# A minibinder for a bacterial carrier domain

The target is a bacterial carrier domain-containing protein, or possibly one domain of it.

Target sequence: MTAPSADILRNDVDEIIRRIRPDFKGEIKDADRLREDIGLDSLHAMELLSAVTEKYELDVDIEEVQEVKTVGDVVNFLTTTMG

Starting minibinder, 94 residues: MSLEELRRRFREYIGPKDPGLAAIFDRIIDAAERGMSEEEYRELARELARAIEEDDSPYAMALLFALMRTRGEPERLQEALEEVLEMAEEAAQQ

Computed backbone of the complex, before any changes:
Amino acid sequence: MTAPSADILRNDVDEIIRRIRPDFKGEIKDADRLREDIGLDSLHAMELLSAVTEKYELDVDIEEVQEVKTVGDVVNFLTTTMG
Amino acid sequence: MSLEELRRRFREYIGPKDPGLAAIFDRIIDAAERGMSEEEYRELARELARAIEEDDSPYAMALLFALMRTRGEPERLQEALEEVLEMAEEAAQQ
């Protein structure tokens, strides 16, 4: 069993965000909202979740996805789904 | 459940509430039956993303996630769409 740490998951999320928004300036913070603060539209936000959940082969609960608003929420969602 | 039955059930459940989303679903079924092209995939994904932005629709969200996870492959998409249908039925029972 090799479940990644929250730090590793956060790095994965950051890498994907930087790929989607290479022009994003500044530090990515847990409290940053994906849409309002990072500027991901719904397509890009769903692409982020799809990419990271596919990487770890996770089953996804749509009700939990609806609650994901911030960068920190993405990591929490991943740890909960893996847990 | 067959793709044809999924098409009919979604049209019945979603059509009165959100005819635009039902039309998108119908196009997803058509594309899956033919083998979805890359351009069709992108267009459908973009339309679903727009529906999410306009309405924050859980059905649009579920459909987009299903489309992205399956890459439009018919057998995987059929299973994912059955889950979306079950979600819609549960909401109707509230």

The target's site is mostly helical. It combines hydrophobic L43, M46, L49, V60, I62 and V65 with polar S42, S50 and Q66, acidic D41, E47, E54 and E63, and basic R35. The starting binder meets it with A49 and E53 on helix 3, and M61, A62, L64, F65 and M68 on helix 4.

All structures and effects on binding described here are computed, not measured. Each variant carries binder substitutions made in the best design so far.

1. Consider E53D with E83Q. The pair is predicted to help binding and is kept. On helix 3, E53 rests against target S42 and hydrogen-bonds to its backbone. The shorter aspartate hydrogen-bonds to the serine itself and forms a salt bridge with target R35, a plausible source of the gain. Position 83, on helix 5, has no lasting contact before or after.

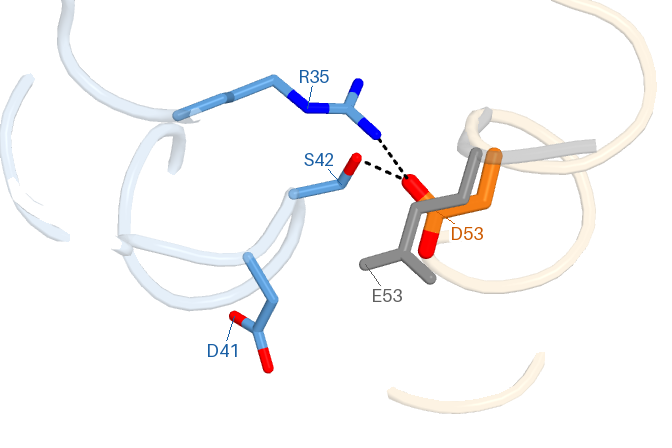
E53D near target R35, D41 and S42, with the old side chain gray, the new one orange and target residues blue. Each close-up shows one of several predicted models, with close polar atoms joined by dashes; the text goes by what most predictions agree on, which may be fewer bonds.

2. When introduced together, A45V, I52A, M68V and E90R improve predicted binding, and all are retained. V45 packs against target L43, which alanine only grazes, and R90 on helix 5 gains a salt bridge to target E63. These additions may outweigh the shorter reach of V68, which keeps target M46 and E47 but gives up L43 and S50. Position 52 remains peripheral.

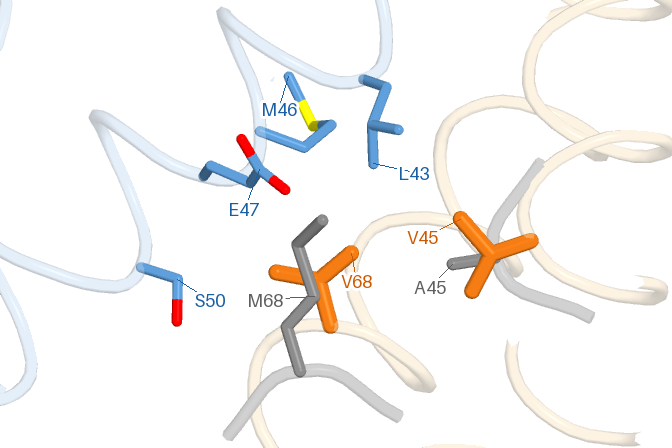
M68V and A45V with target L43, M46, E47 and S50.

3. The F65S/R69K variant is expected to bind less avidly than the best design so far and is dropped. F65 lies against target M46, L49, S50, V60 and V65, whereas serine contacts target I62 and Q66. Uncovering that largely hydrophobic patch probably costs more than K69 recovers through a salt bridge to target D59.

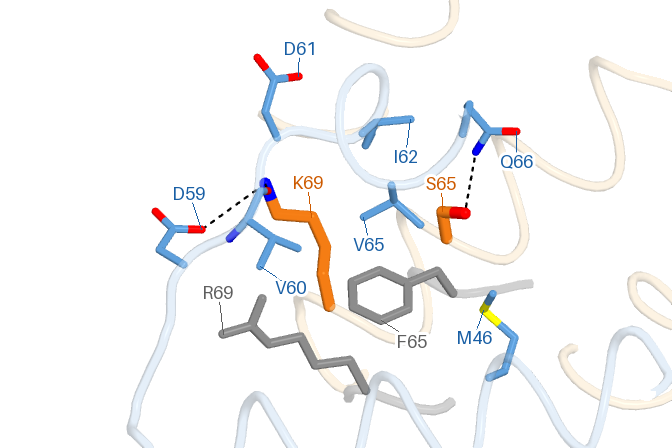
F65S and R69K with target M46, D59, V60, I62, V65 and Q66.

4. Take A62L with Q83E. The pair greatly hurts predicted binding and is discarded. Beforehand, A62 skims target I62 and Q66, and Q83 leans on that same isoleucine. The variant cannot be placed reliably on the target, so crowding by leucine or repulsion of glutamate remains conjecture.

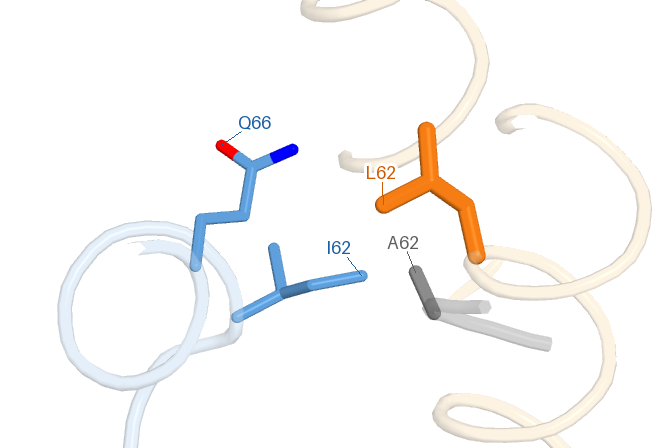
A62L beside target I62 and Q66.

5. In combination, D53N and Q83E impair modelled binding and are not kept. Asparagine preserves hydrogen bonding to target S42 but loses the link to target R35, while E83 loosens from target I62. Removing negative charge near an arginine and adding it near an acidic surface could both contribute.

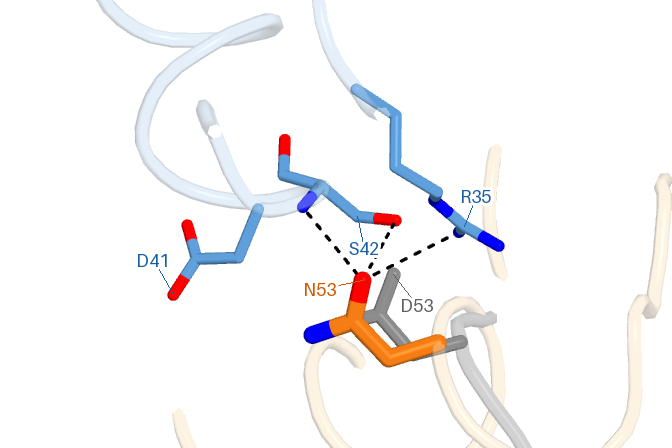
D53N with target R35, D41 and S42.

6. The V45I/F65Y/V68K/R69L variant is predicted to bind far less avidly and is set aside. Y65 loses target S50 and V60, K68 loses target E47, and I45 only brushes target L43. L69 lacks arginine's hydrogen bond to the backbone of target L58. Packing erodes broadly, and no single substitution can be blamed.

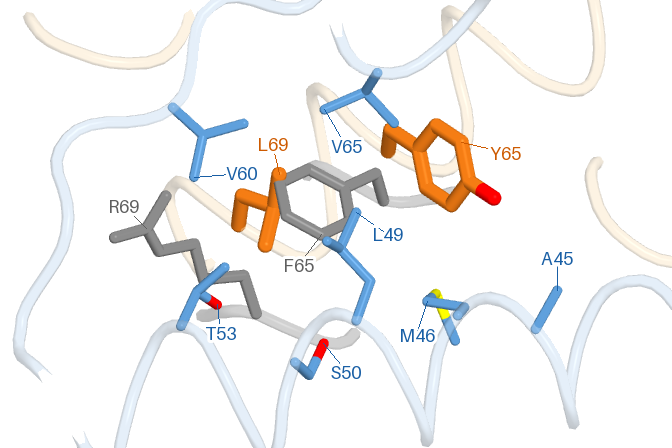
F65Y and R69L with target M46, L49, S50, T53, V60 and V65.

7. Next come A49S and M61Q. They help computed binding and are carried forward. Q61 still lies against target M46 and replaces methionine's packing against target Q66 with a hydrogen bond, which may suit this polar rim. S49 touches target L43 more lightly than alanine does.

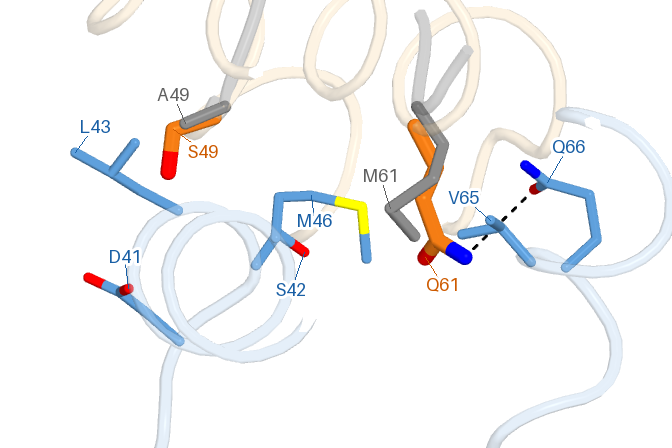
M61Q and A49S with target D41, S42, L43, M46 and Q66.

8. Placed in this binder, V68R and Q83R severely impair predicted binding and are rejected. R68 loses valine's contact with target M46, and R83 trades packing against target I62 for a salt bridge to target D61. The ion pair apparently cannot replace the lost nonpolar contact.

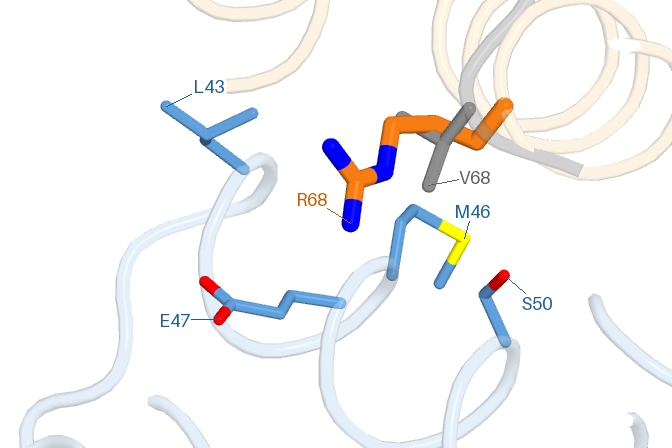
V68R with target L43, M46, E47 and S50.

9. The S49R/A52D/R90K variant is expected to bind much more weakly and is abandoned. Positions 49 and 52 go from glancing contact to closer engagement: R49 pairs with target D41, and D52 hydrogen-bonds to target S42. K90 keeps the bridge to target E63. Although binder D53 loses its packing against target S42, the contacts do not explain so large a decline.

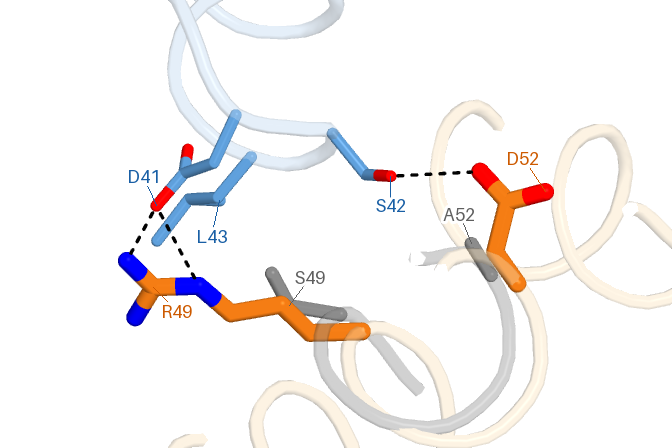
S49R and A52D with target D41, S42 and L43.

10. Consider A52N with F65Q. The pair sharply hurts modelled binding and is dropped. No dependable bound arrangement emerges. Since A52 hardly meets the target, the likelier cause is replacing the F65 ring with a polar amide at the hydrophobic patch.

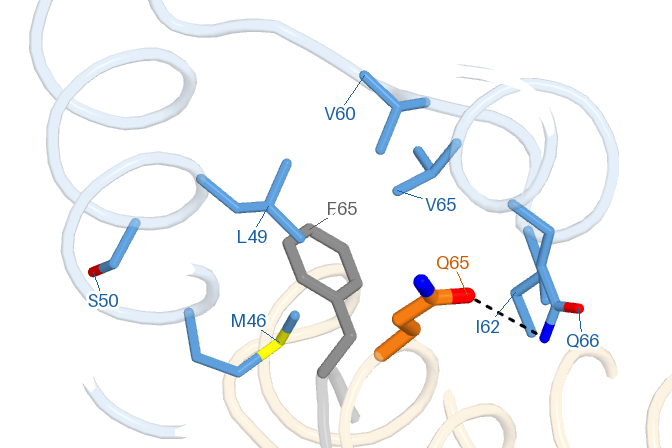
F65Q with target M46, L49, S50, V60, I62 and V65.

11. When introduced together, L64R, V68E and Q83V greatly impair predicted binding and are discarded. The binder's placement becomes uncertain. Beforehand, L64 and V68 both cover target M46, and Q83 meets target I62. Charged side chains probably suit the methionine poorly, and E68 may also repel target E47.

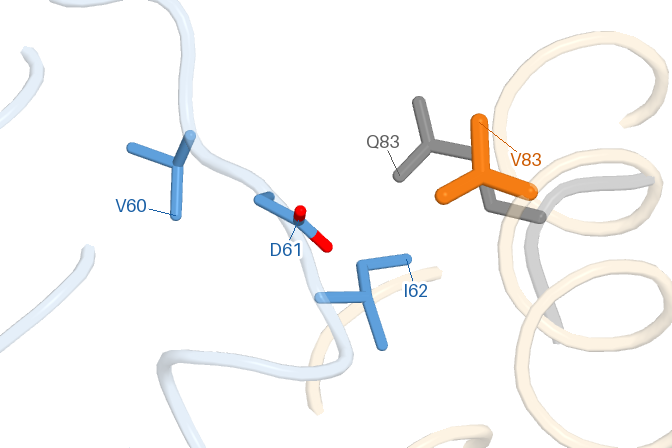
Q83V near target V60, D61 and I62, with the variant laid onto the earlier design's pose.

12. The I14M/V45K variant is predicted to bind more avidly and becomes the best design so far. Lysine retains valine's packing against target L43 and adds a salt bridge to target E47, so both its hydrocarbon stem and charged tip seem useful. Position 14, on helix 1, makes no lasting target contact.

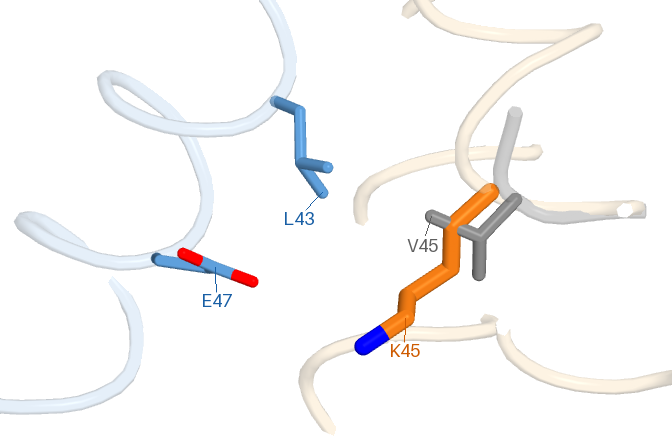
V45K with target L43 and E47.

13. Take S49N, P58N and R76K. They leave predicted binding essentially unchanged and are not adopted. N49 keeps serine's contacts with target L43 and adds hydrogen bonds to target D41 and the S42 backbone, perhaps merely replacing bonds to water. Positions 58 and 76 have little or no contact either way.

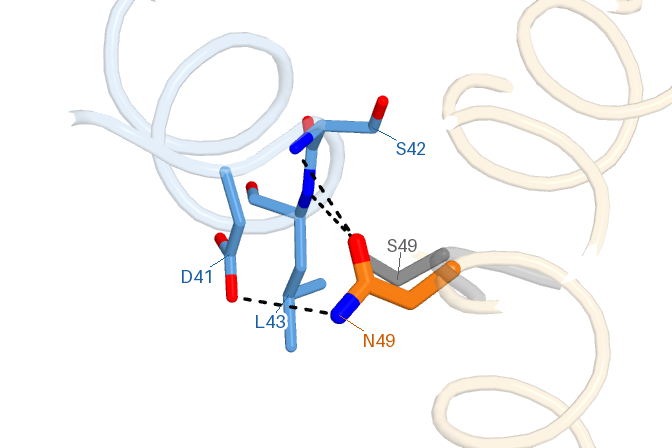
S49N with target D41, S42 and L43.

14. Introduced as a set, K45A, D53E, Q61M and R69L impair computed binding and are rejected. A45 loses the salt bridge to target E47, and E53 loses the one to target R35. L69 forfeits hydrogen bonds to target T53 and the L58 backbone, while M61 stays against target M46. The missing polar links plausibly account for the decline.

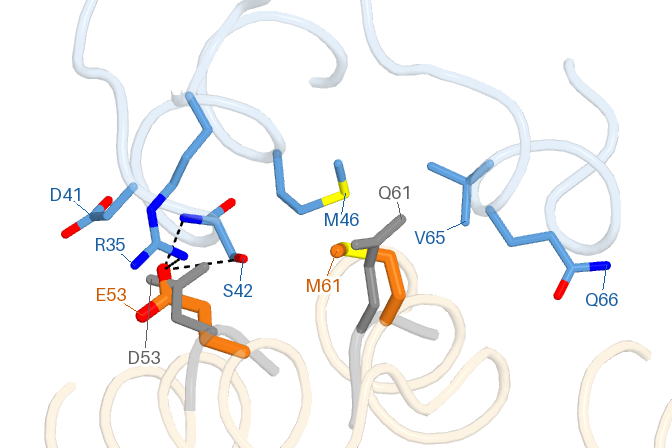
D53E and Q61M with target R35, D41, S42, M46 and Q66.

15. The A62Y/F65L variant is expected to bind less avidly and is set aside. Leucine keeps target M46 and V65 but no longer reaches L49, S50, V60 or I62. Y62 packs against target I62 and hydrogen-bonds to target Q66, apparently without compensating. Hydrophobicity alone may be insufficient at position 65.

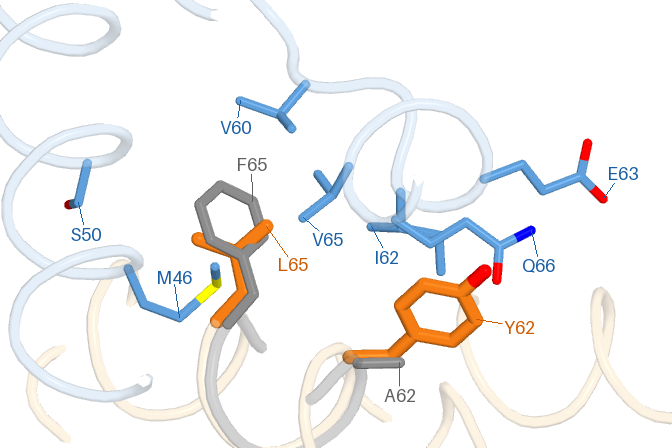
F65L and A62Y with target M46, S50, V60, I62, V65 and Q66.

16. Now consider Y13V, A22V and R46L. They help predicted binding and are kept. Positions 13 and 22, on helices 1 and 2, have no persistent target contact, and L46 on helix 3 only begins to graze target L43. Binder P58 settles against target Q66, but the contacts offer no clear explanation.

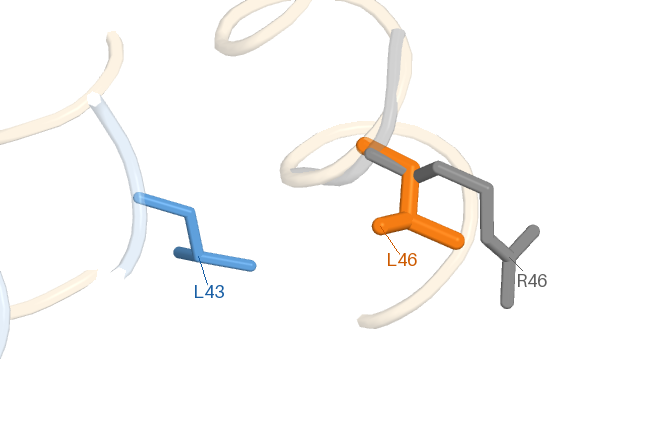
R46L beside target L43.

17. Added to this binder, A80M and R90A have no appreciable effect on modelled binding and are not retained. M80, like alanine, only skims target I62. A90 loses the salt bridge to target E63, which is either dispensable or offset by other changes, such as a new bridge from binder R69 to target E54.

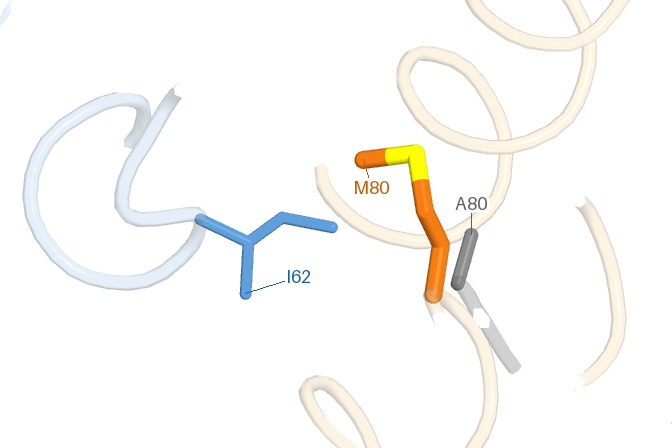
A80M beside target I62.

The best design overall is variant 16, predicted to bind far better than the start. It carries Y13V, I14M, A22V, A45K, R46L, A49S, I52A, E53D, M61Q, M68V, E83Q and E90R.

Final sequence: MSLEELRRRFREVMGPKDPGLVAIFDRIIDAAERGMSEEEYRELKLELSRAADEDDSPYAQALLFALVRTRGEPERLQEALEQVLEMAERAAQQ

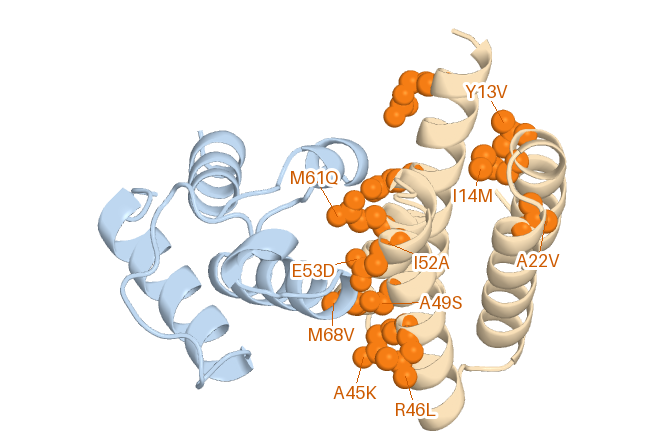
The final complex, with the target pale blue, the binder pale orange and side chains that differ from the start as orange spheres.

The predictions favor a hydrophobic center on binder helix 4: phenylalanine at 65 spanning target M46, L49, V60, I62 and V65, with binder L64 and V68 also covering the methionine. On helix 3, they favor aspartate at 53 for target R35 and S42, lysine at 45 for target L43 and E47, and compact residues at 49 and 52. Glutamine suits binder position 61, beside target M46, and position 83, against target I62. Binder R71 and R90 pair with target E54 and E63, though the latter bridge appears replaceable.

Because the substitutions come in groups, these individual preferences are inferences. The predictions argue against replacing F65, charging positions 64, 68 or 83, enlarging A62, or accepting a new salt bridge at the expense of central packing.